Interviewer: The target is a TfoX N-terminal domain-containing protein from Rhodobacterales: MAYDDGMAAQLRDDLGDLEGLREVKMFGGLCFMWRGNMLCGAHGQNGGGGLMRVGKDWHARALSLPGVRPMAMTGRSMTGFVDLDETAMGDDTVRAAALAMAKEFVGALPAK

The starting nanobody, numbered sequentially rather than by an antibody scheme, is: EVQLVESGGGLVQPGGSLTLSCAASGFTEGIIQRAWYRQAPGKKRELVAGIDDGGLTEYADSVKGRFTISRDNAKNSVYLQMNSLRAEDTAVYYCAAFALRFLNGVAEIYWGQGTLVTVSS

A model of the two together, with the target as the first chain:
């Protein structure tokens, strides 16, 4: 697996009290699904990171945080997704803020 | 929407072989990984094998050397060749597709209905 086990463990600890949370392991990443919707994950692409689904309304504010960057795939930016680098994932304040944005957005989605 | 249909499950003796197939249909753009999972009774669903959009394959340690994932892009299908089957391989096998779609900001996991593999003498 190319993703950082420490990032995955950190996310697991942060989200341990969230009901309806399931982990889905994939090669290259660990996805946290909340009531059937992707919330966040740890991945190994482009030097590794923590993917957060913050949604369209939070997108610009999330990107203003230090170490938070757009999530891009094949040169295409994904609106509503941000990627926390190693520094941001290690910063409890930045990580908590991004997770709060993601919980607000994903928590408002219909359960699947 | 992506639909996944598995086939190829069945009863087989220890040491035997099976090939599972998973055909994808619908809007398949944005799929970044196809994978096989399995779930034995009373256990969590576990990752078995995966293949990414570039053809890179990876396997769970428990199946390395015995199972091979492959794909046929013309048929939108992935396959799991299972050799040297053991009783502990008994499970419902699910195929999955992971999709990221840049236009709508959608991240989805699509699941098949599952196909039962029973390894028993």
């Amino acid at each position: 697996m190319a993703y950082d086990d420490g990032m995955a463990a950190q996310l697991r600890d942060d989200l341990g009290d969230l009901e309806g949370l399931r982990e889905v392991k994939m090669f290259g990443g660990l996805c946290f699904m909340w009531r059937g919707n992707m919330l966040c994950g740890a991945h190994g692409q482009n030097g590794g990171g923590g993917l957060m689904r913050v949604g369209k309304d939070w997108h610009a504010r999330a990107l203003s945080l230090p170490g938070v960057r757009p999530m891009a795939m094949t040169g295409r930016s994904m609106t509503g997704f941000v990627d926390l680098d190693e520094t941001a994932m290690g910063d409890d304040t930045v990580r908590a803020a991004a997770l709060a944005m993601a919980k607000e957005f994903v928590g408002a989605l219909p359960a699947k | 929407e992506v639909q996944l249909v598995e086939s190829g499950g069945g009863l087989v003796q220890p040491g035997g072989s099976l090939t599972l197939s998973c055909a994808a249909s619908g809007f398949t753009e944005g799929i970044i990984q196809r994978a096989w999972y399995r779930q034995a009774p009373g256990k969590k669903r576990e990752l078995v094998a995966g293949i990414d959009d570039g053809g890179l394959t990876e396997y769970a340690d428990s199946v390395k050397g015995r199972f091979t994932i492959s794909r046929d892009n013309a048929k939108n299908s992935v396959y799991l060749q299972m050799n040297s089957l053991r009783a502990e391989d008994t499970a419902v096998y699910y195929c999955a597709a992971f999709a990221l779609r840049f236009l709508n900001g959608v991240a989805e996991i699509y699941w098949g209905q599952g196909t039962l593999v029973t390894v028993s003498s």

Designer: All structures and effects here come from computational prediction, not measurement, and real binding may differ.

Interviewer: The first step is V106W, in the binder's CDR3. The valine only grazes target R53, M78 and F81. What happens?

Designer: Predicted binding is essentially unchanged, so the starting design remains our reference, the best so far. Tryptophan merely brushes R53 and F81, suggesting that extra bulk finds little to grip.

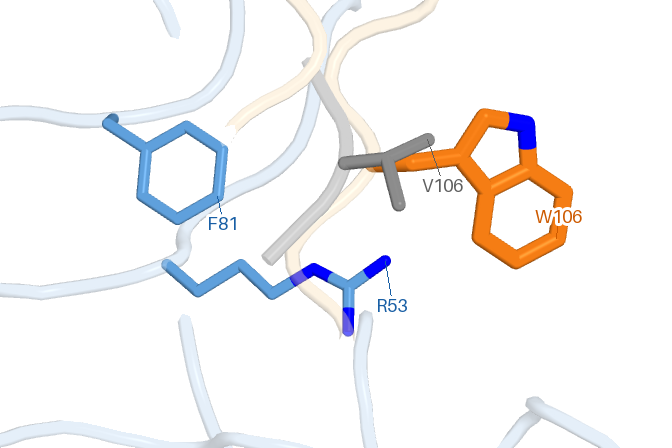
V106W beside target R53 and F81, with the old side chain gray, the new one orange and target residues blue. In every panel, a dashed line is a polar contact in that particular model; a bond that most other predictions lack is treated as absent in the text.

Interviewer: Binder E108, also in CDR3, forms a salt bridge with target K112. What does E108K do?

Designer: It gives a predicted loss. The variant has no reliable placement, but a likely cause is that two like charges replace an attractive pair.

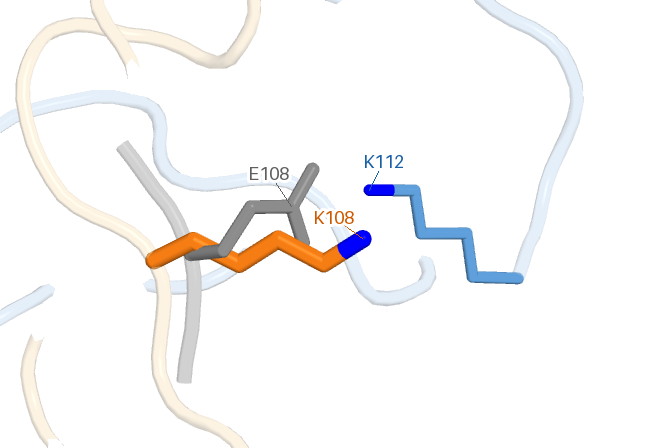
E108K laid onto the earlier design's pose, near target K112.

Interviewer: And G50P in CDR2, where the glycine lightly touches target F27?

Designer: That is predicted to destabilize the complex. Its contacts are uncertain, though proline restricts the backbone and removes an amide hydrogen, which could distort this part of the binder.

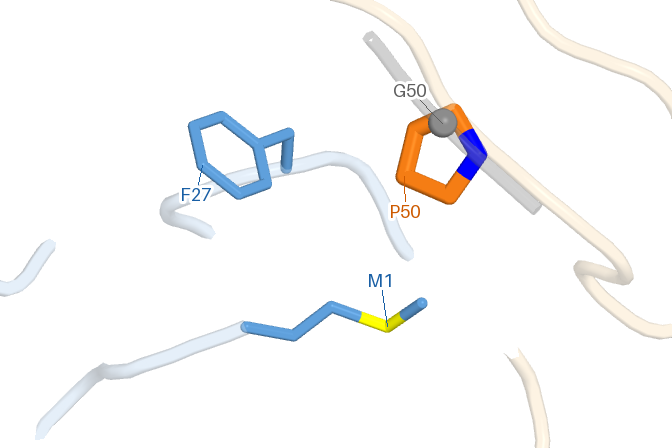
G50P with target M1 and F27.

Interviewer: In CDR3, G105 skims target R53, T79 and F81. How does G105I fare?

Designer: Predicted binding is reduced, and the binder's position becomes unclear. A branched, hydrophobic side chain may be a poor neighbor for the charged R53.

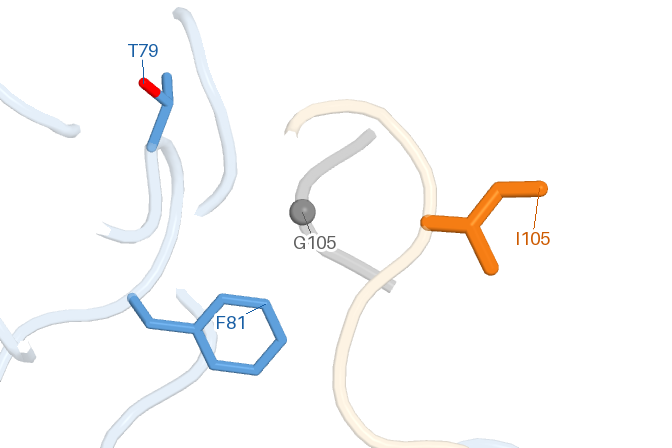
G105I laid onto the earlier design's pose, beside target T79 and F81.

Interviewer: I109 in CDR3 rests against target V24 and M33. What about I109L?

Designer: It is a predicted loss, with no dependable structure to explain it. Both residues are hydrophobic and equal in size, so this patch may be sensitive to where the side chain branches.

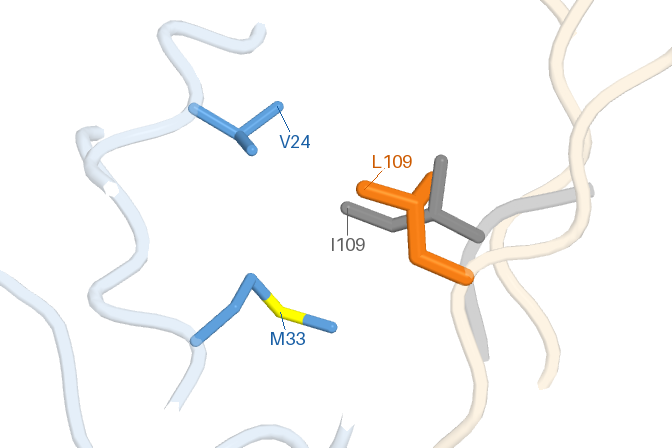
I109L with target V24 and M33.

Interviewer: Q33 in CDR1 lies against target M26 and F27 and hydrogen-bonds to the F27 backbone. What follows from Q33P?

Designer: Predicted binding is reduced. The new arrangement is uncertain, but proline lacks glutamine's reach and its side-chain amide, so it probably gives up that bond.

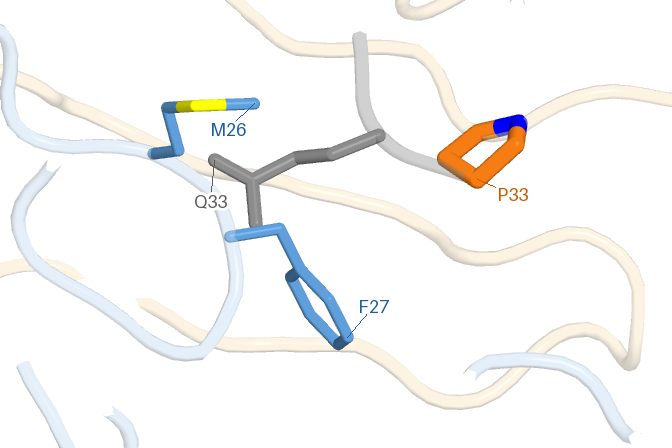
Q33P with target M26 and F27.

Interviewer: Next comes E58V/G105Y. E58 in CDR2 leans on target F27, while G105 sits at the edge of target R53, T79 and F81.

Designer: Together they are predicted to destabilize the complex, and no clear binding geometry emerges. Valine might lose the F27 contact, or tyrosine might crowd its neighbors; this step cannot separate the two.

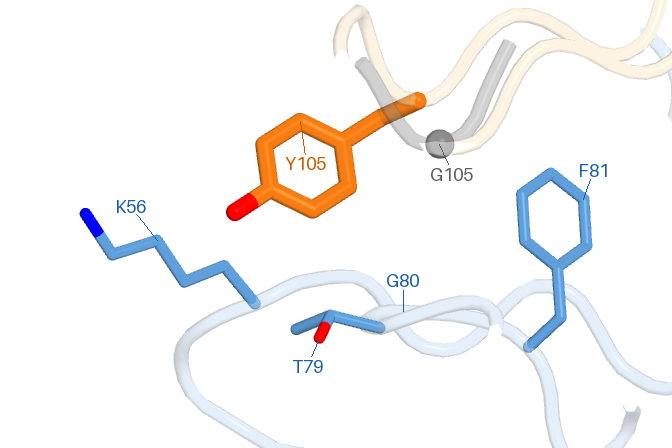
G105Y among target K56, T79, G80 and F81.

Interviewer: What does Q33V do in place of the glutamine that contacts target M26 and F27?

Designer: It brings a predicted loss, so the reference is still the starting design. I can't place the valine with confidence, but being hydrophobic apparently does not make up for a shorter side chain that cannot hydrogen-bond.

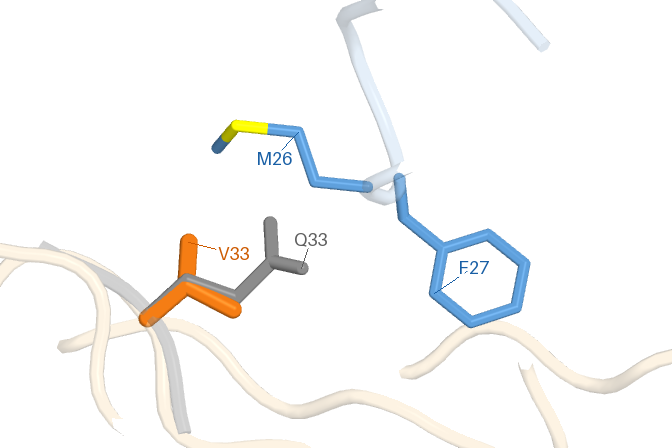
Q33V laid onto the earlier design's pose, near target M26 and F27.

Interviewer: And V106D, replacing the valine that grazes target R53, M78 and F81?

Designer: Predicted binding is improved, and this becomes the reference. The aspartate forms a salt bridge with R53. Since tryptophan makes little difference here, complementary charge seems to matter more than size.

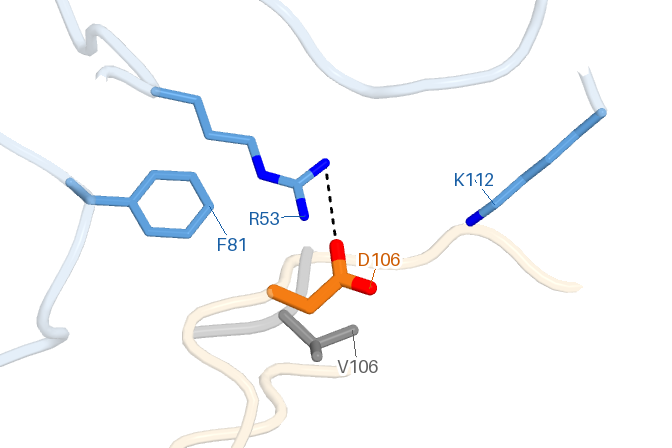
V106D with target R53, F81 and K112.

Interviewer: On that background, what about Q33E, at the glutamine bonded to the target's F27 backbone?

Designer: The predicted loss is large, and the contacts are unresolved. Glutamate has nearly glutamine's shape, but its side chain is charged and cannot donate a hydrogen bond. It may both forfeit that bond and bury a charge beside hydrophobic residues.

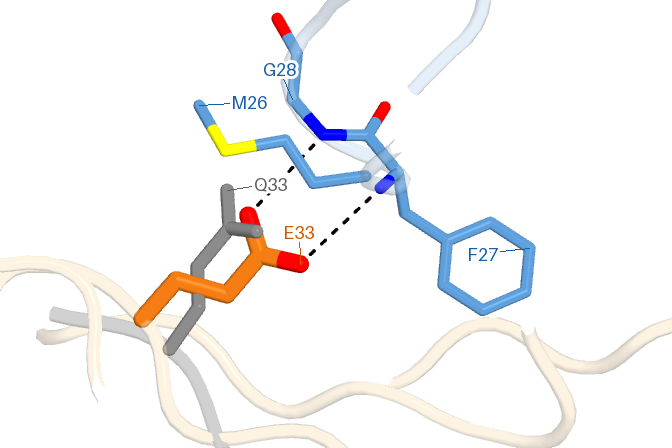
Q33E with target M26, F27 and G28.

Interviewer: The next step is Y59T/A107I. Y59 in CDR2 has no consistent target contact, and A107 in CDR3 sits against target M38 and F81.

Designer: The pair is predicted to stabilize the complex, and both substitutions join V106D in the reference. I107 keeps M38 and F81 and also reaches target M73, while T59 just brushes target F27. Better filling of the hydrophobic patch is plausible, but neither substitution can be credited alone.

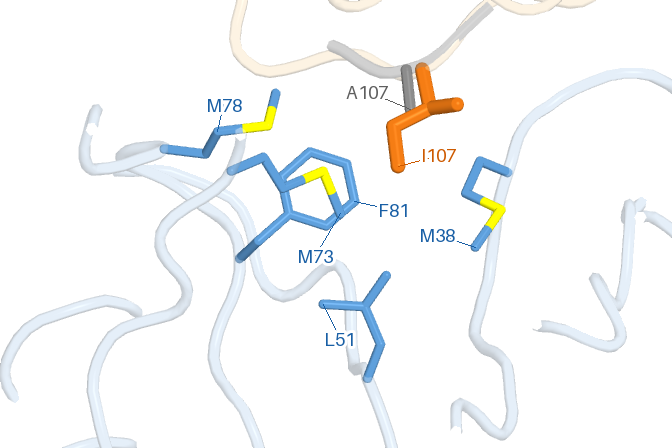
A107I among target M38, L51, M73, M78 and F81.

Interviewer: What about E58M/F102N? E58 contacts target F27, and F102 in CDR3 lies against target R76 and M78.

Designer: Predicted binding is reduced. M58 still meets F27, but N102 makes no lasting contact. Elsewhere, binder E29 gains a salt bridge to target R76, and binder I32 and F98 pick up target M73 and M38, respectively. Meanwhile F98 leaves target V24, binder L100 leaves M73, and binder G105 loses a backbone hydrogen bond to target R53. Removing the aromatic ring may unsettle CDR3, although E58M could contribute.

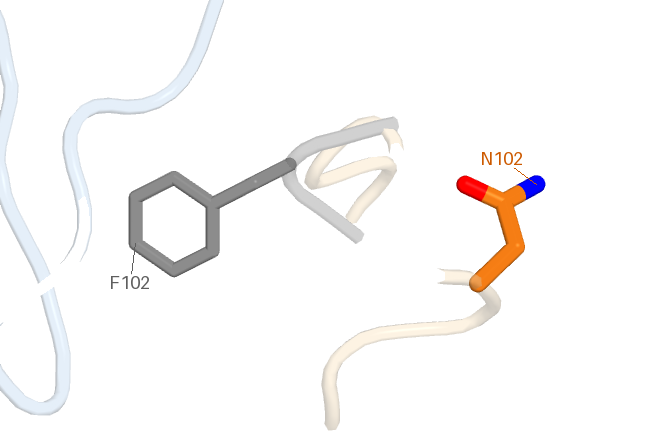
F102N with the old binder laid onto the new pose and no target residue close enough to draw.

Interviewer: And Q33I/N104E? Q33 engages target M26 and F27, while N104 in CDR3 has only a glancing contact with target R53.

Designer: They are predicted to destabilize the complex greatly, leaving no trustworthy pose. Losing the glutamine amide would fit the other results at position 33, but the effect of N104E is not isolated.

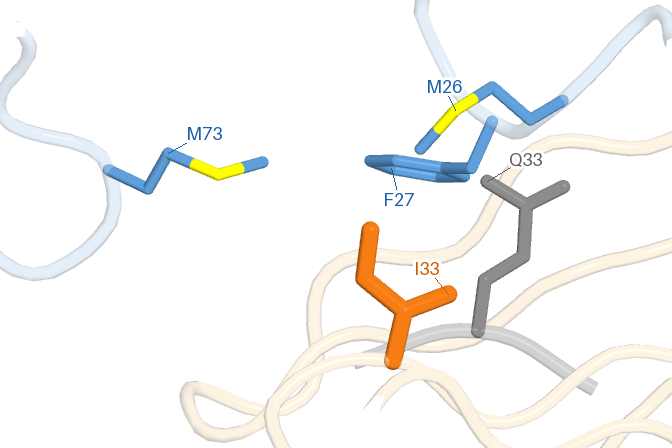
Q33I with target M26, F27 and M73.

Interviewer: In the current reference, G105 makes that backbone hydrogen bond to target R53. What does G105D do?

Designer: It gives a predicted gain and is carried into the reference. The backbone bond persists, while binder L100 and I107 lose contact with target M73, so the contacts don't explain the gain. Negative charge near R53 may help where the hydrophobic isoleucine does not, though the two are compared on different backgrounds.

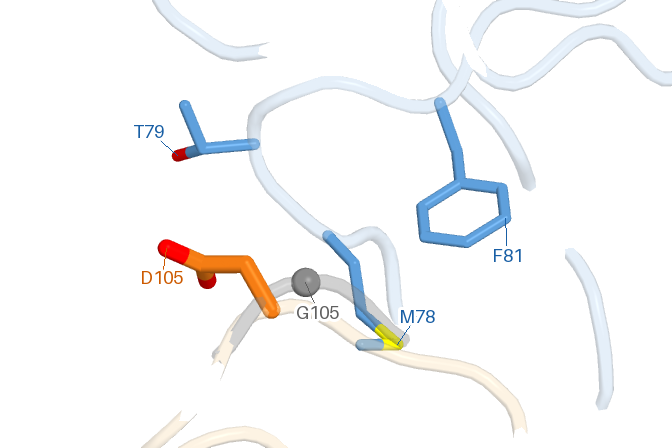
G105D with target M78, T79 and F81.

Interviewer: How about Q33D, where the glutamine meets target M26 and F27?

Designer: Predicted binding is sharply reduced, and the binder cannot be placed reliably. Like glutamate, aspartate probably brings an unwelcome charge without a side-chain hydrogen-bond donor, and it is shorter too.

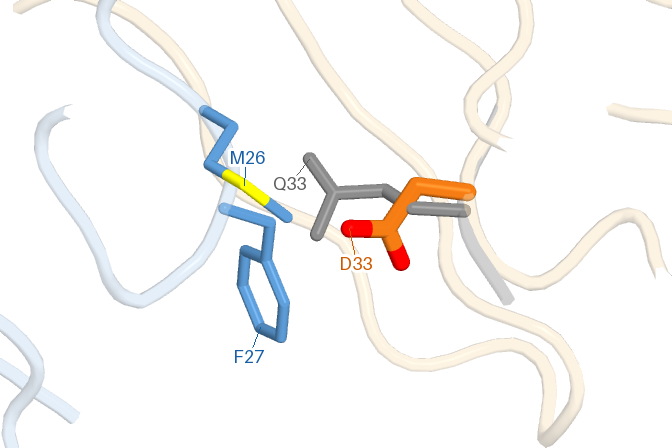
Q33D with target M26 and F27.

Interviewer: Binder I107 now nestles against target M38, M78 and F81. What happens with I107Q?

Designer: There is a large predicted loss. Glutamine leaves that patch and only skims target K112, and binder D106 loses its salt bridges to target R53 and K112. Binder L100 moves onto M38 and F81, and binder N104 meets target F105. The polar side chain seems unable to anchor CDR3 on this hydrophobic surface, letting the interface shift.

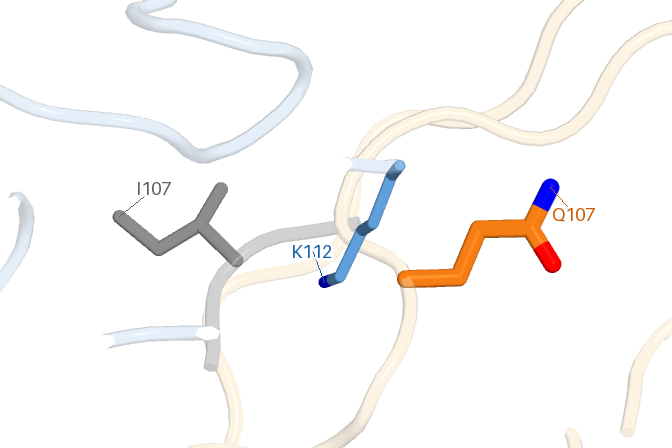
I107Q near target K112, with the old binder laid onto the new pose.

Interviewer: And R101D in CDR3, where the arginine scarcely reaches target M78?

Designer: Predicted binding is about the same, so the reference keeps R101. Aspartate is just as marginal a neighbor of M78, which suggests that negative charge helps only where it has a suitable partner.

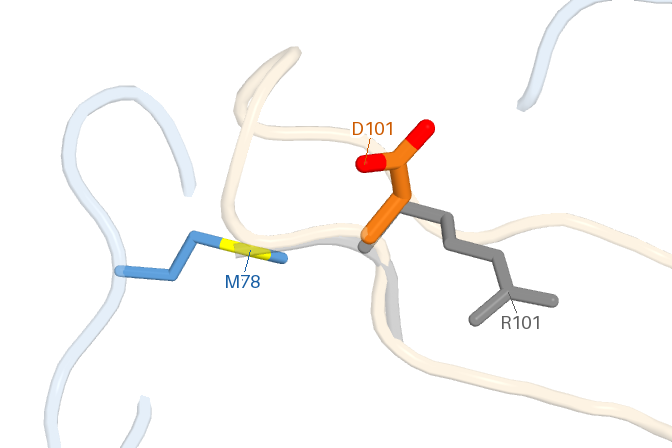
R101D beside target M78.

Interviewer: Which design comes out best overall?

Designer: The one carrying Y59T/G105D/V106D/A107I, a large predicted gain over the start, with a confidently modelled interface: EVQLVESGGGLVQPGGSLTLSCAASGFTEGIIQRAWYRQAPGKKRELVAGIDDGGLTETADSVKGRFTISRDNAKNSVYLQMNSLRAEDTAVYYCAAFALRFLNDDIEIYWGQGTLVTVSS

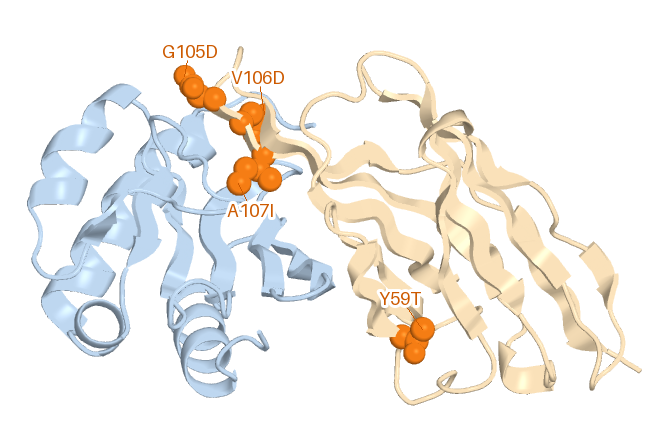
The whole final complex, with the target pale blue, the binder pale orange and side chains that differ from the start as orange spheres.

Interviewer: So what does this target want from a binder?

Designer: Along target V24 to F27, the predictions favor close packing combined with hydrogen bonds to the backbone. Binder Q33 bonds to F27, and framework Y37 bonds to target K25. Binder L47, D52, L56, E58, F98, I109 and W111 pack along the same stretch, though most of these are never varied. Glutamine is preferred at 33 over every alternative tried, and isoleucine over leucine at 109.

On the patch formed by target M38, M78 and F81, they favor hydrophobic side chains, with binder I107 touching all three and binder L100 and F102 covering M78. Near target R53 and K112, they favor acidic ones: binder D106 and E108 form salt bridges, and aspartate is also preferred at 105.

The predictions argue most strongly against an acid at binder position 33 and glutamine at 107. They also disfavor lysine at 108, proline at 50 and, probably, bulky hydrophobic side chains at 105.